# Designing a nanobody against a Microgenomates metallopeptidase family protein

The target, a metallopeptidase family protein from the Microgenomates group (possibly a single domain of it): MTLREFEQLVAEALDSIPPEFRKLMDNVEVVVEVWPNPSNPHLFGLYHGVPQTKRTNYHSVLPDKISIFAGPIVMAYGDNPEVIKEQVRNTVLHEVGHHFGMSDEEIRRAEK

The starting nanobody, numbered sequentially along its chain: QVQLVESGGGLVQAGGSLRLSCAASGFTVSTADSGWYRQAPGKEREFVAAIFGEEGNTYYADSVKGRFTISRDNAKNTVYLQMNSLKPEDTAVYYCAVLEEVVDDEIVLYSYWGQGTQVTVSS

The predicted pose of the binder on its target:
Amino acid sequence: MTLREFEQLVAEALDSIPPEFRKLMDNVEVVVEVWPNPSNPHLFGLYHGVPQTKRTNYHSVLPDKISIFAGPIVMAYGDNPEVIKEQVRNTVLHEVGHHFGMSDEEIRRAEK
Amino acid sequence: QVQLVESGGGLVQAGGSLRLSCAASGFTVSTADSGWYRQAPGKEREFVAAIFGEEGNTYYADSVKGRFTISRDNAKNTVYLQMNSLKPEDTAVYYCAVLEEVVDDEIVLYSYWGQGTQVTVSS
Repeated sequence: MTLREFEQLVAEALDSIPPEFRKLMDNVEVVVEVWPNPSNPHLFGLYHGVPQTKRTNYHSVLPDKISIFAGPIVMAYGDNPEVIKEQVRNTVLHEVGHHFGMSDEEIRRAEK
Repeated sequence: QVQLVESGGGLVQAGGSLRLSCAASGFTVSTADSGWYRQAPGKEREFVAAIFGEEGNTYYADSVKGRFTISRDNAKNTVYLQMNSLKPEDTAVYYCAVLEEVVDDEIVLYSYWGQGTQVTVSS
């Protein structure tokens, strides 16, 4: 699978995100990387945000970021487009839900 | 043509040990990312261990840390999983997997999997 094909699957997975999560993502950029930090090479995704303690009187001009890691996902699931889209969608829901304080149960209901 | 052949599975009593082997052909294990995954009936596939890059850095799922050791023998082009202190919860089909990254005009990711070897841990 080319990285470009993977990026297309990510775009398609994002279109399937429920509206309530898409609203939370208005100021969140999704980027594709090949590998995470070497300390955790099996990680599928990671949310990067500005710490809450640094946001006083601050209008963020930089979006938060979710990295989606192609290497770990392709290694775990092969080149099955439907499985990859499902795993990307679930990864995004988990990272966004956790960042905005949703319970694990609320996140799991959205993943169905 | 890449081929992965797992061996070393079987039936073992709890507390016992097994060593799984993954013999590779068609690529060089010293320059690829290799790992072990497992799948029990009715469960999703689970990451077990990986050996990463030319440096051979190793990573483990929390459930197997301290009990399992991944290694490779570059001369034999083979990846190993030493499994000690086995528990019934370790019962699964174990798969060797490799990710090869090829950079040419674009980045291409190739995922290869073996056929799997059954590990059964009895109480």

All structures and binding effects here are model predictions, and experiments might show something different.

## Glu101→Arg + Glu106→Asp + Val108→Glu + Ser111→Arg

These substitutions all sit in the binder's CDR3 loop. Glu101 grazes target Val34 and Trp35, and Val108 grazes target Met1 and Thr2. Glu106 rests on target Thr2 and forms a salt bridge with Arg4, while Ser111 hydrogen-bonds to the target backbone at Val74 and Met75.

The variant is expected to enhance affinity and becomes the incumbent, the design that later variants build on. Arg111 lies against target Val74 and Met75, keeping the bond to Met75. Glu108 settles onto target Thr2, Asp106 bonds to the backbone of target Arg4, and binder Asp33 gains a hydrogen bond to target Trp35. Closer packing may explain the gain, though no single substitution can be credited.

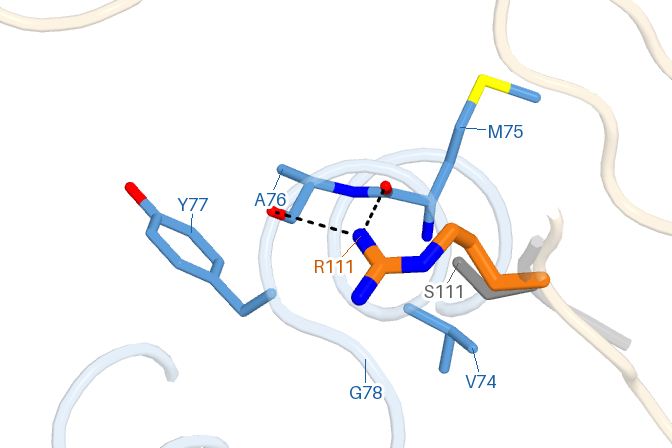
Ser111→Arg, with the old side chain in gray, the new one in orange and target Val74 through Gly78 in blue. Dashes in these pictures mark polar contacts in a single prediction; the text counts only contacts that most of the models share.

## Asn57→Trp + Leu99→Ile + Ile107→Met

Asn57, in CDR2, has no steady partner on the target. In CDR3, Leu99 touches target Gly71 and Val74, and Ile107 meets target Leu3 through both packing and a backbone hydrogen bond.

By the model, this variant is far less likely to bind, so the incumbent stays. Trp57 only brushes target Pro38, and Ile99 shifts to target Trp35 and Met75. Met107 keeps the backbone bond but leans on target Val34. The bulky tryptophan may disturb the fit while adding little contact.

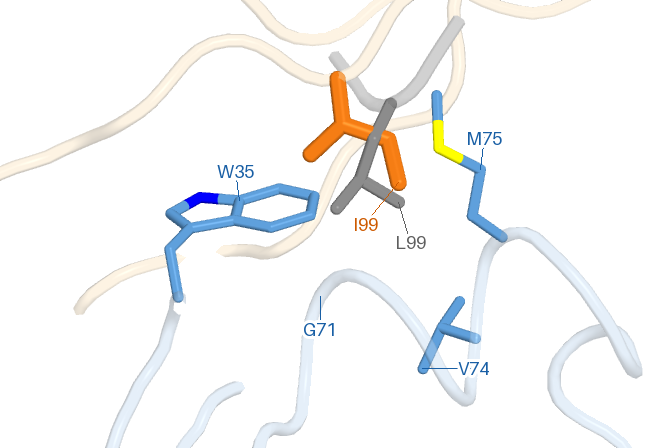
Leu99→Ile beside target Trp35, Gly71, Val74 and Met75.

## Tyr59→Asp + Ala97→Gly + Leu99→Gln

Tyr59, in CDR2, lies along a target loop at Pro36, Pro38, Asn40 and Leu43, bonding to the Asn40 backbone. In CDR3, Ala97 touches target Met75, and Leu99 covers Gly71 and Val74 on the same target helix.

The combination is predicted to be very harmful and is dropped. The model finds no reliable placement for the binder. All three substitutions remove nonpolar surface, which probably suits neither the loop nor the helix.

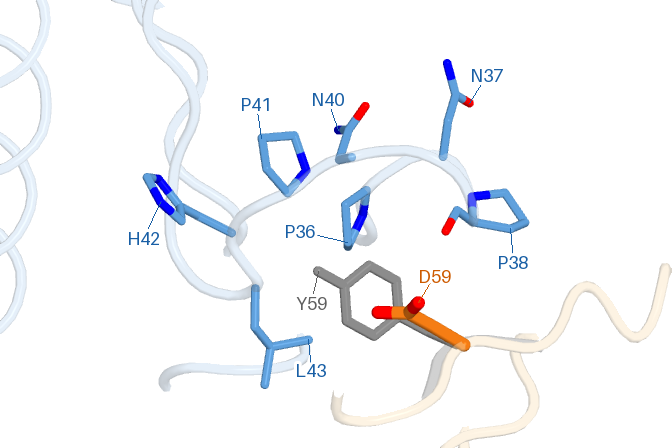
Tyr59→Asp, overlaid on the incumbent's pose, near target Pro36, Pro38, Asn40 and Leu43.

## Phe52→Thr

Phe52, in CDR2, rests its ring against target Trp35.

Threonine here is predicted to stabilize the complex, and the variant becomes the incumbent. Thr52 still touches Trp35. Binder Tyr59 now reaches that tryptophan too, moving its hydrogen bond from the backbone of target Asn40 to that of Pro36, and binder Leu99 adds contact with target Met75. The smaller side chain plausibly leaves room for its neighbors to close in.

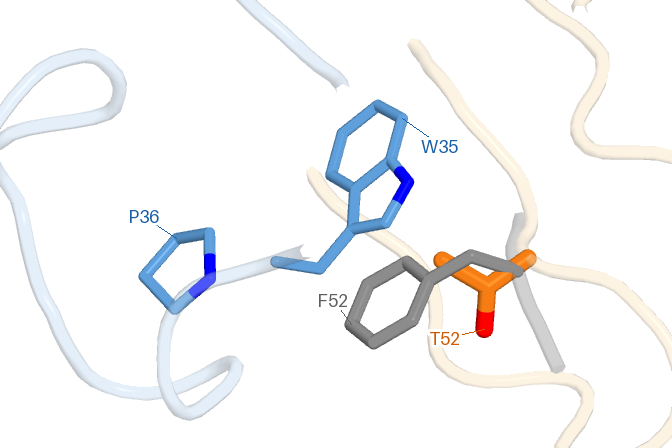
Phe52→Thr next to target Trp35 and Pro36.

## Asp33→His + Asp106→Asn + Ile107→Lys + Leu109→Phe

Asp33, in CDR1, hydrogen-bonds to target Trp35, and Asp106 now forms a salt bridge with target Arg4. Ile107 and Leu109 pair with the target backbone at Leu3 and Met1, while also covering target Leu3, Ala70 and Val74.

These changes are expected to reduce affinity sharply, and none is kept. No dependable pose emerges. Lost acidic groups, a charge beside Leu3 and a larger ring against the helix could each contribute.

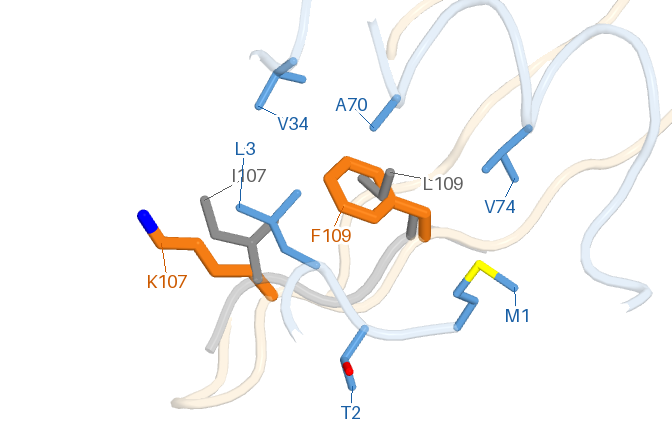
Leu109→Phe + Ile107→Lys among target Met1, Leu3, Val34, Ala70 and Val74.

## Val98→Thr + Leu99→Ile + Ile107→Met

In CDR3, Val98 only skims target Met75, Leu99 sits on target Gly71, Val74 and Met75, and Ile107 holds target Leu3.

This set is predicted to be helpful and gives the new incumbent. The new residues keep the same partners, so the contacts do not explain the gain. Ile99 and Met107 also appear in the earlier Trp57 variant, which casts suspicion on that tryptophan, although the two designs differ at binder positions 52 and 98 as well.

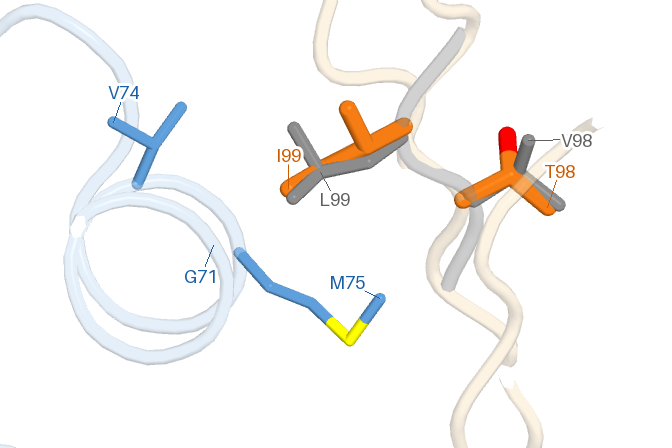
Leu99→Ile + Val98→Thr alongside target Gly71, Val74 and Met75.

## Asp33→Leu

Binder Asp33 both touches and hydrogen-bonds to target Trp35. Leucine has a similar branched shape but is nonpolar.

The swap is predicted to destabilize the complex severely, leaving the incumbent in place. The model cannot settle on a pose. A likely cause is that leucine's side chain cannot accept a hydrogen bond from the tryptophan's ring NH.

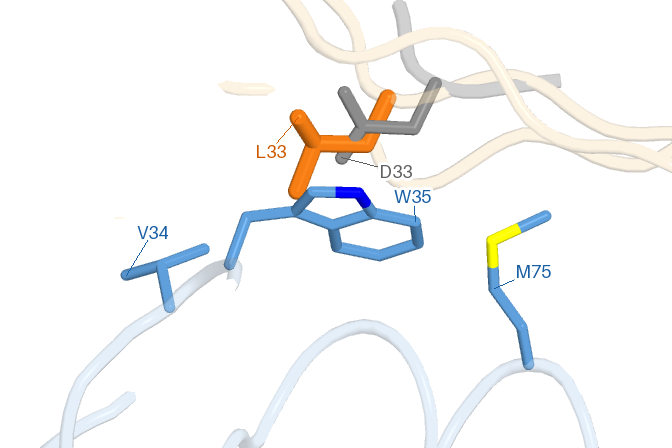
Asp33→Leu with target Val34, Trp35 and Met75.

## Ser34→Gly

Binder Ser34, in CDR1, makes only glancing contact with target Met75.

Removing its side chain is predicted to be harmless but brings no clear gain, so the incumbent keeps serine. Gly34 grazes Met75 in the same way, suggesting that the hydroxyl contributes little.

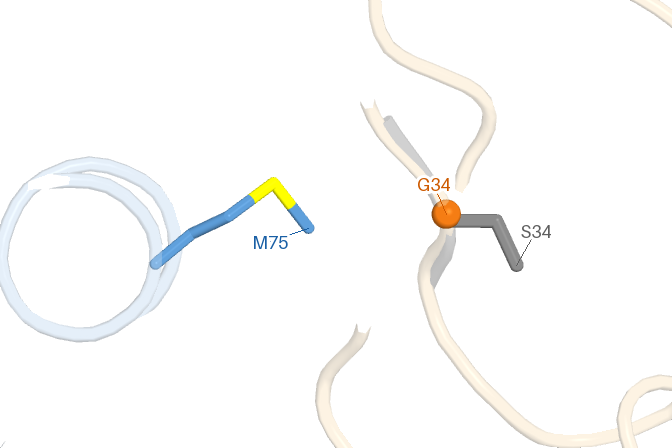
Ser34→Gly near target Met75.

## Asp33→Tyr

Here binder Asp33, the hydrogen-bond partner of target Trp35, gives way to an aromatic ring bearing a hydroxyl.

The variant is much less likely to bind, by the model, and is set aside. It has no trustworthy pose. Tyrosine can form hydrogen bonds, but its hydroxyl probably sits too far out to replace the short carboxylate.

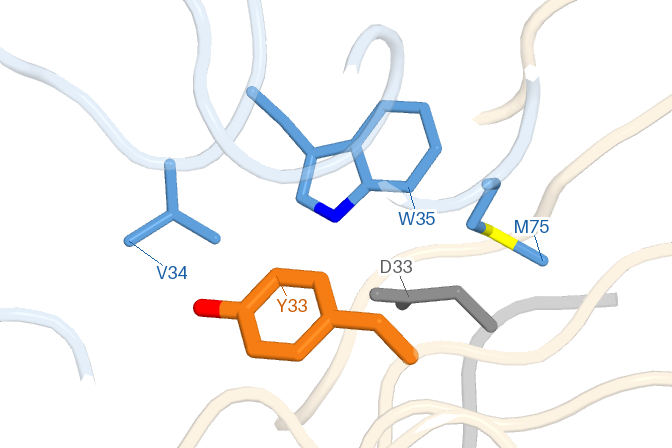
Asp33→Tyr beside target Val34, Trp35 and Met75.

## Ala50→Leu + Thr58→Ala + Ile99→Leu + Asp105→Asn

In CDR2, Ala50 touches target Trp35 and Thr58 skims target Pro38. In CDR3, Ile99 covers target Gly71, Val74 and Met75, while Asp105 just reaches target Arg4.

Together they are expected to reduce affinity greatly, and the incumbent stands. Leu50 and Leu99 both contact Trp35, while Ala58 and Asn105 have no steady partners. Binder Phe47 and Tyr59 trade target Leu43 for Pro41, and binder Tyr37 loses target Ala76. A new salt bridge from binder Arg111 to target Asp79 does not compensate. Since earlier incumbents carry Leu99, crowding by Leu50 is a plausible but unproven cause.

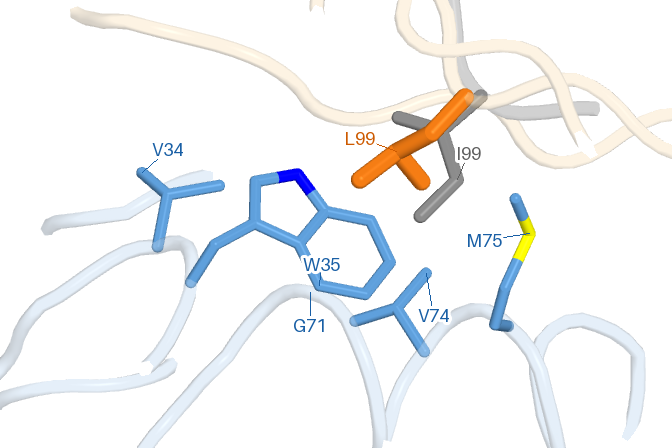
Ile99→Leu among target Val34, Trp35, Gly71, Val74 and Met75.

## Thr52→Leu + Thr58→Gly + Ile99→Leu + Leu109→Ala

Binder Thr52 meets target Trp35, and Thr58 lightly touches target Pro38. Ile99 and Leu109 share the target helix around Val74, with Leu109 also bonding to the backbone of target Met1.

The result is predicted to be highly harmful and is not carried forward. With no reliable pose, the cause is uncertain. Alanine may leave a gap against the helix, and leucine at position 52 may crowd Trp35.

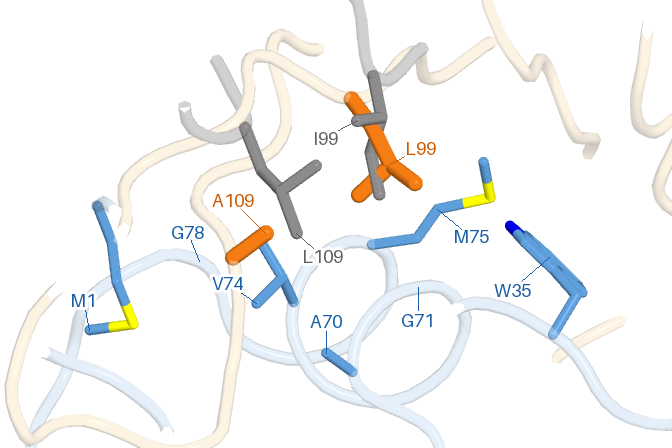
Ile99→Leu + Leu109→Ala, overlaid on the incumbent's pose, with target Met1, Trp35, Ala70, Val74 and Met75.

## Asp33→Val + Ser34→Asp + Asp106→Lys + Glu108→Tyr

In CDR1, Asp33 bonds to target Trp35 and Ser34 grazes target Met75. In CDR3, Asp106 hydrogen-bonds to target Thr2 and pairs with the charge of Arg4, while Glu108 bonds to the backbone of target Met1.

This variant is predicted to destabilize the complex badly and is discarded. The model cannot place it with confidence. Lysine would likely repel Arg4, and losing Asp33 may be damaging enough by itself.

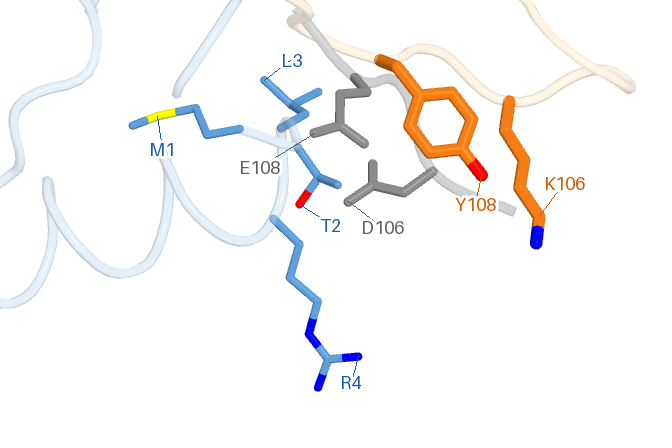
Glu108→Tyr + Asp106→Lys along target Met1, Thr2, Leu3 and Arg4.

## Ser34→Pro + Thr58→Val + Tyr59→Met + Glu108→Pro

Binder Ser34 and Thr58 only brush target Met75 and Pro38, respectively. Tyr59 spans target Trp35, Pro36, Pro38 and Leu43, and Glu108 lies on target Met1 and Thr2.

By the model, binding becomes far less likely, so the incumbent is unchanged. No clear pose is found. The prolines may distort the binder's backbone, and methionine lacks tyrosine's flat ring and hydroxyl.

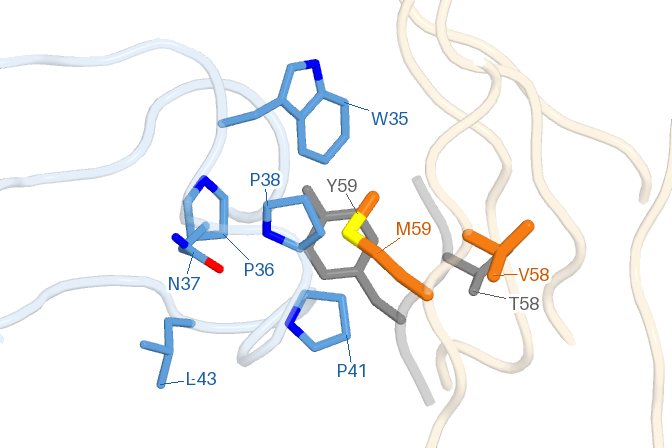
Tyr59→Met + Thr58→Val near target Trp35, Pro36, Pro38 and Leu43.

## Asp33→Ser

Serine puts a small, neutral, polar group where binder Asp33 hydrogen-bonds to target Trp35.

The substitution is expected to reduce affinity steeply, and aspartate stays. Again there is no dependable pose. With leucine, tyrosine and serine each disfavored alone, this position appears to need aspartate's particular reach, its charge, or both.

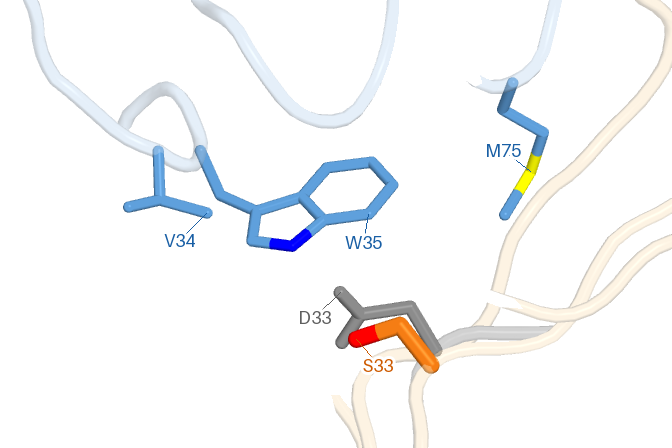
Asp33→Ser next to target Val34, Trp35 and Met75.

## Ile99→Leu + Met107→Thr + Arg111→Tyr

Binder Ile99 rests on target Gly71, Val74 and Met75, and Met107 on target Leu3. Arg111 stretches across target Val74, Met75 and Gly78, bonding to the Met75 backbone.

The trio is predicted to be very harmful, so the incumbent remains. The binder's position is left unresolved. Threonine may cover Leu3 poorly, and a rigid ring may not follow the end of the helix as arginine does.

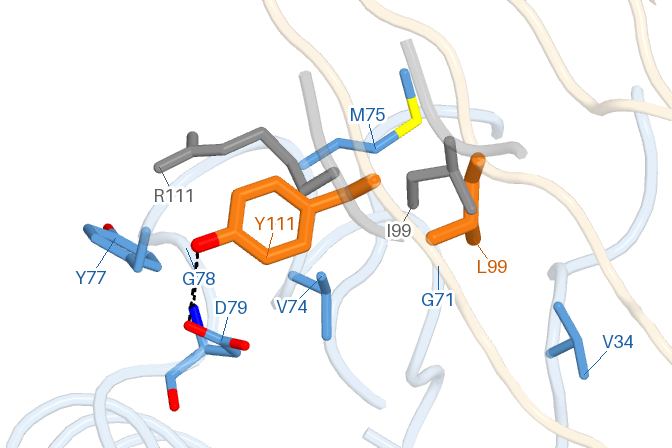
Arg111→Tyr + Ile99→Leu beside target Gly71, Val74, Met75, Gly78 and Asp79.

## Ser34→Phe + Asn57→Ile + Arg111→Lys

Binder Ser34 skims target Met75, Asn57 now rests on target Pro38, and Arg111 lies over target Val74, Met75 and Gly78.

These substitutions are predicted to destabilize the complex greatly and are dropped. The model offers no firm pose. Phenylalanine may be too large for a site that accepts serine or glycine, and lysine keeps arginine's charge without its hydrogen-bonding geometry.

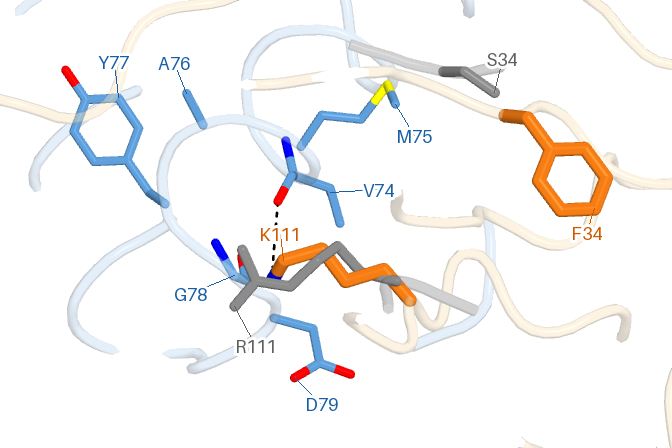
Arg111→Lys + Ser34→Phe with target Val74 through Asp79.

## The final design

The best design carries Phe52→Thr + Val98→Thr + Leu99→Ile + Glu101→Arg + Glu106→Asp + Ile107→Met + Val108→Glu + Ser111→Arg. By the model, it is far more likely to bind than the starting nanobody, and its interface is predicted with confidence.

Its sequence: QVQLVESGGGLVQAGGSLRLSCAASGFTVSTADSGWYRQAPGKEREFVAAITGEEGNTYYADSVKGRFTISRDNAKNTVYLQMNSLKPEDTAVYYCATIERVVDDDMELYRYWGQGTQVTVSS

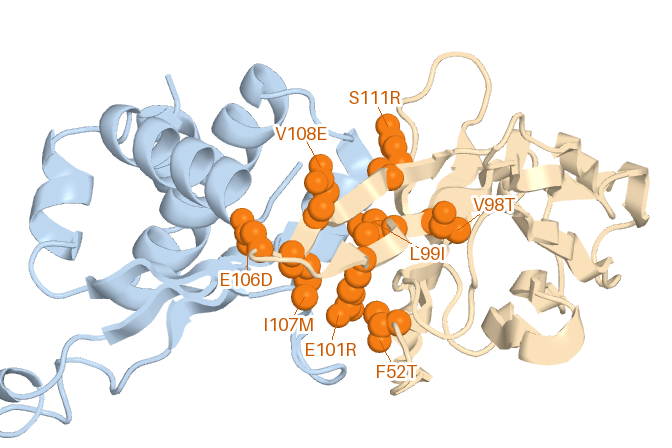
The final complex, with the target in pale blue, the binder in pale orange and side chains that differ from the start as orange spheres.

## What this target wants from a binder

Around target Trp35, the predictions favor aspartate at binder position 33 and threonine over phenylalanine at 52. These are the firmest lessons, because single substitutions isolate them. Binder Ala50 and Tyr59 complete this patch, with the tyrosine's ring extending along the target loop to Leu43, which framework Phe47 also touches.

On the target helix from Ala70 to Ala76, the favored design places aliphatic Ile99 and Leu109, framework Tyr37, and a long Arg111 that bonds to the backbone. At the target's N-terminus, it uses backbone pairing from positions 107 and 109, a nonpolar side chain at 107, and acidic residues at 106 and 108, with Asp106 facing target Arg4.

The predictions argue most clearly against replacing Asp33. Less certainly, since the evidence comes from combined substitutions, they also disfavor bulk at binder positions 34, 50 and 57, positive charge at 106 or 107, and giving up Tyr59, Leu109 or Arg111.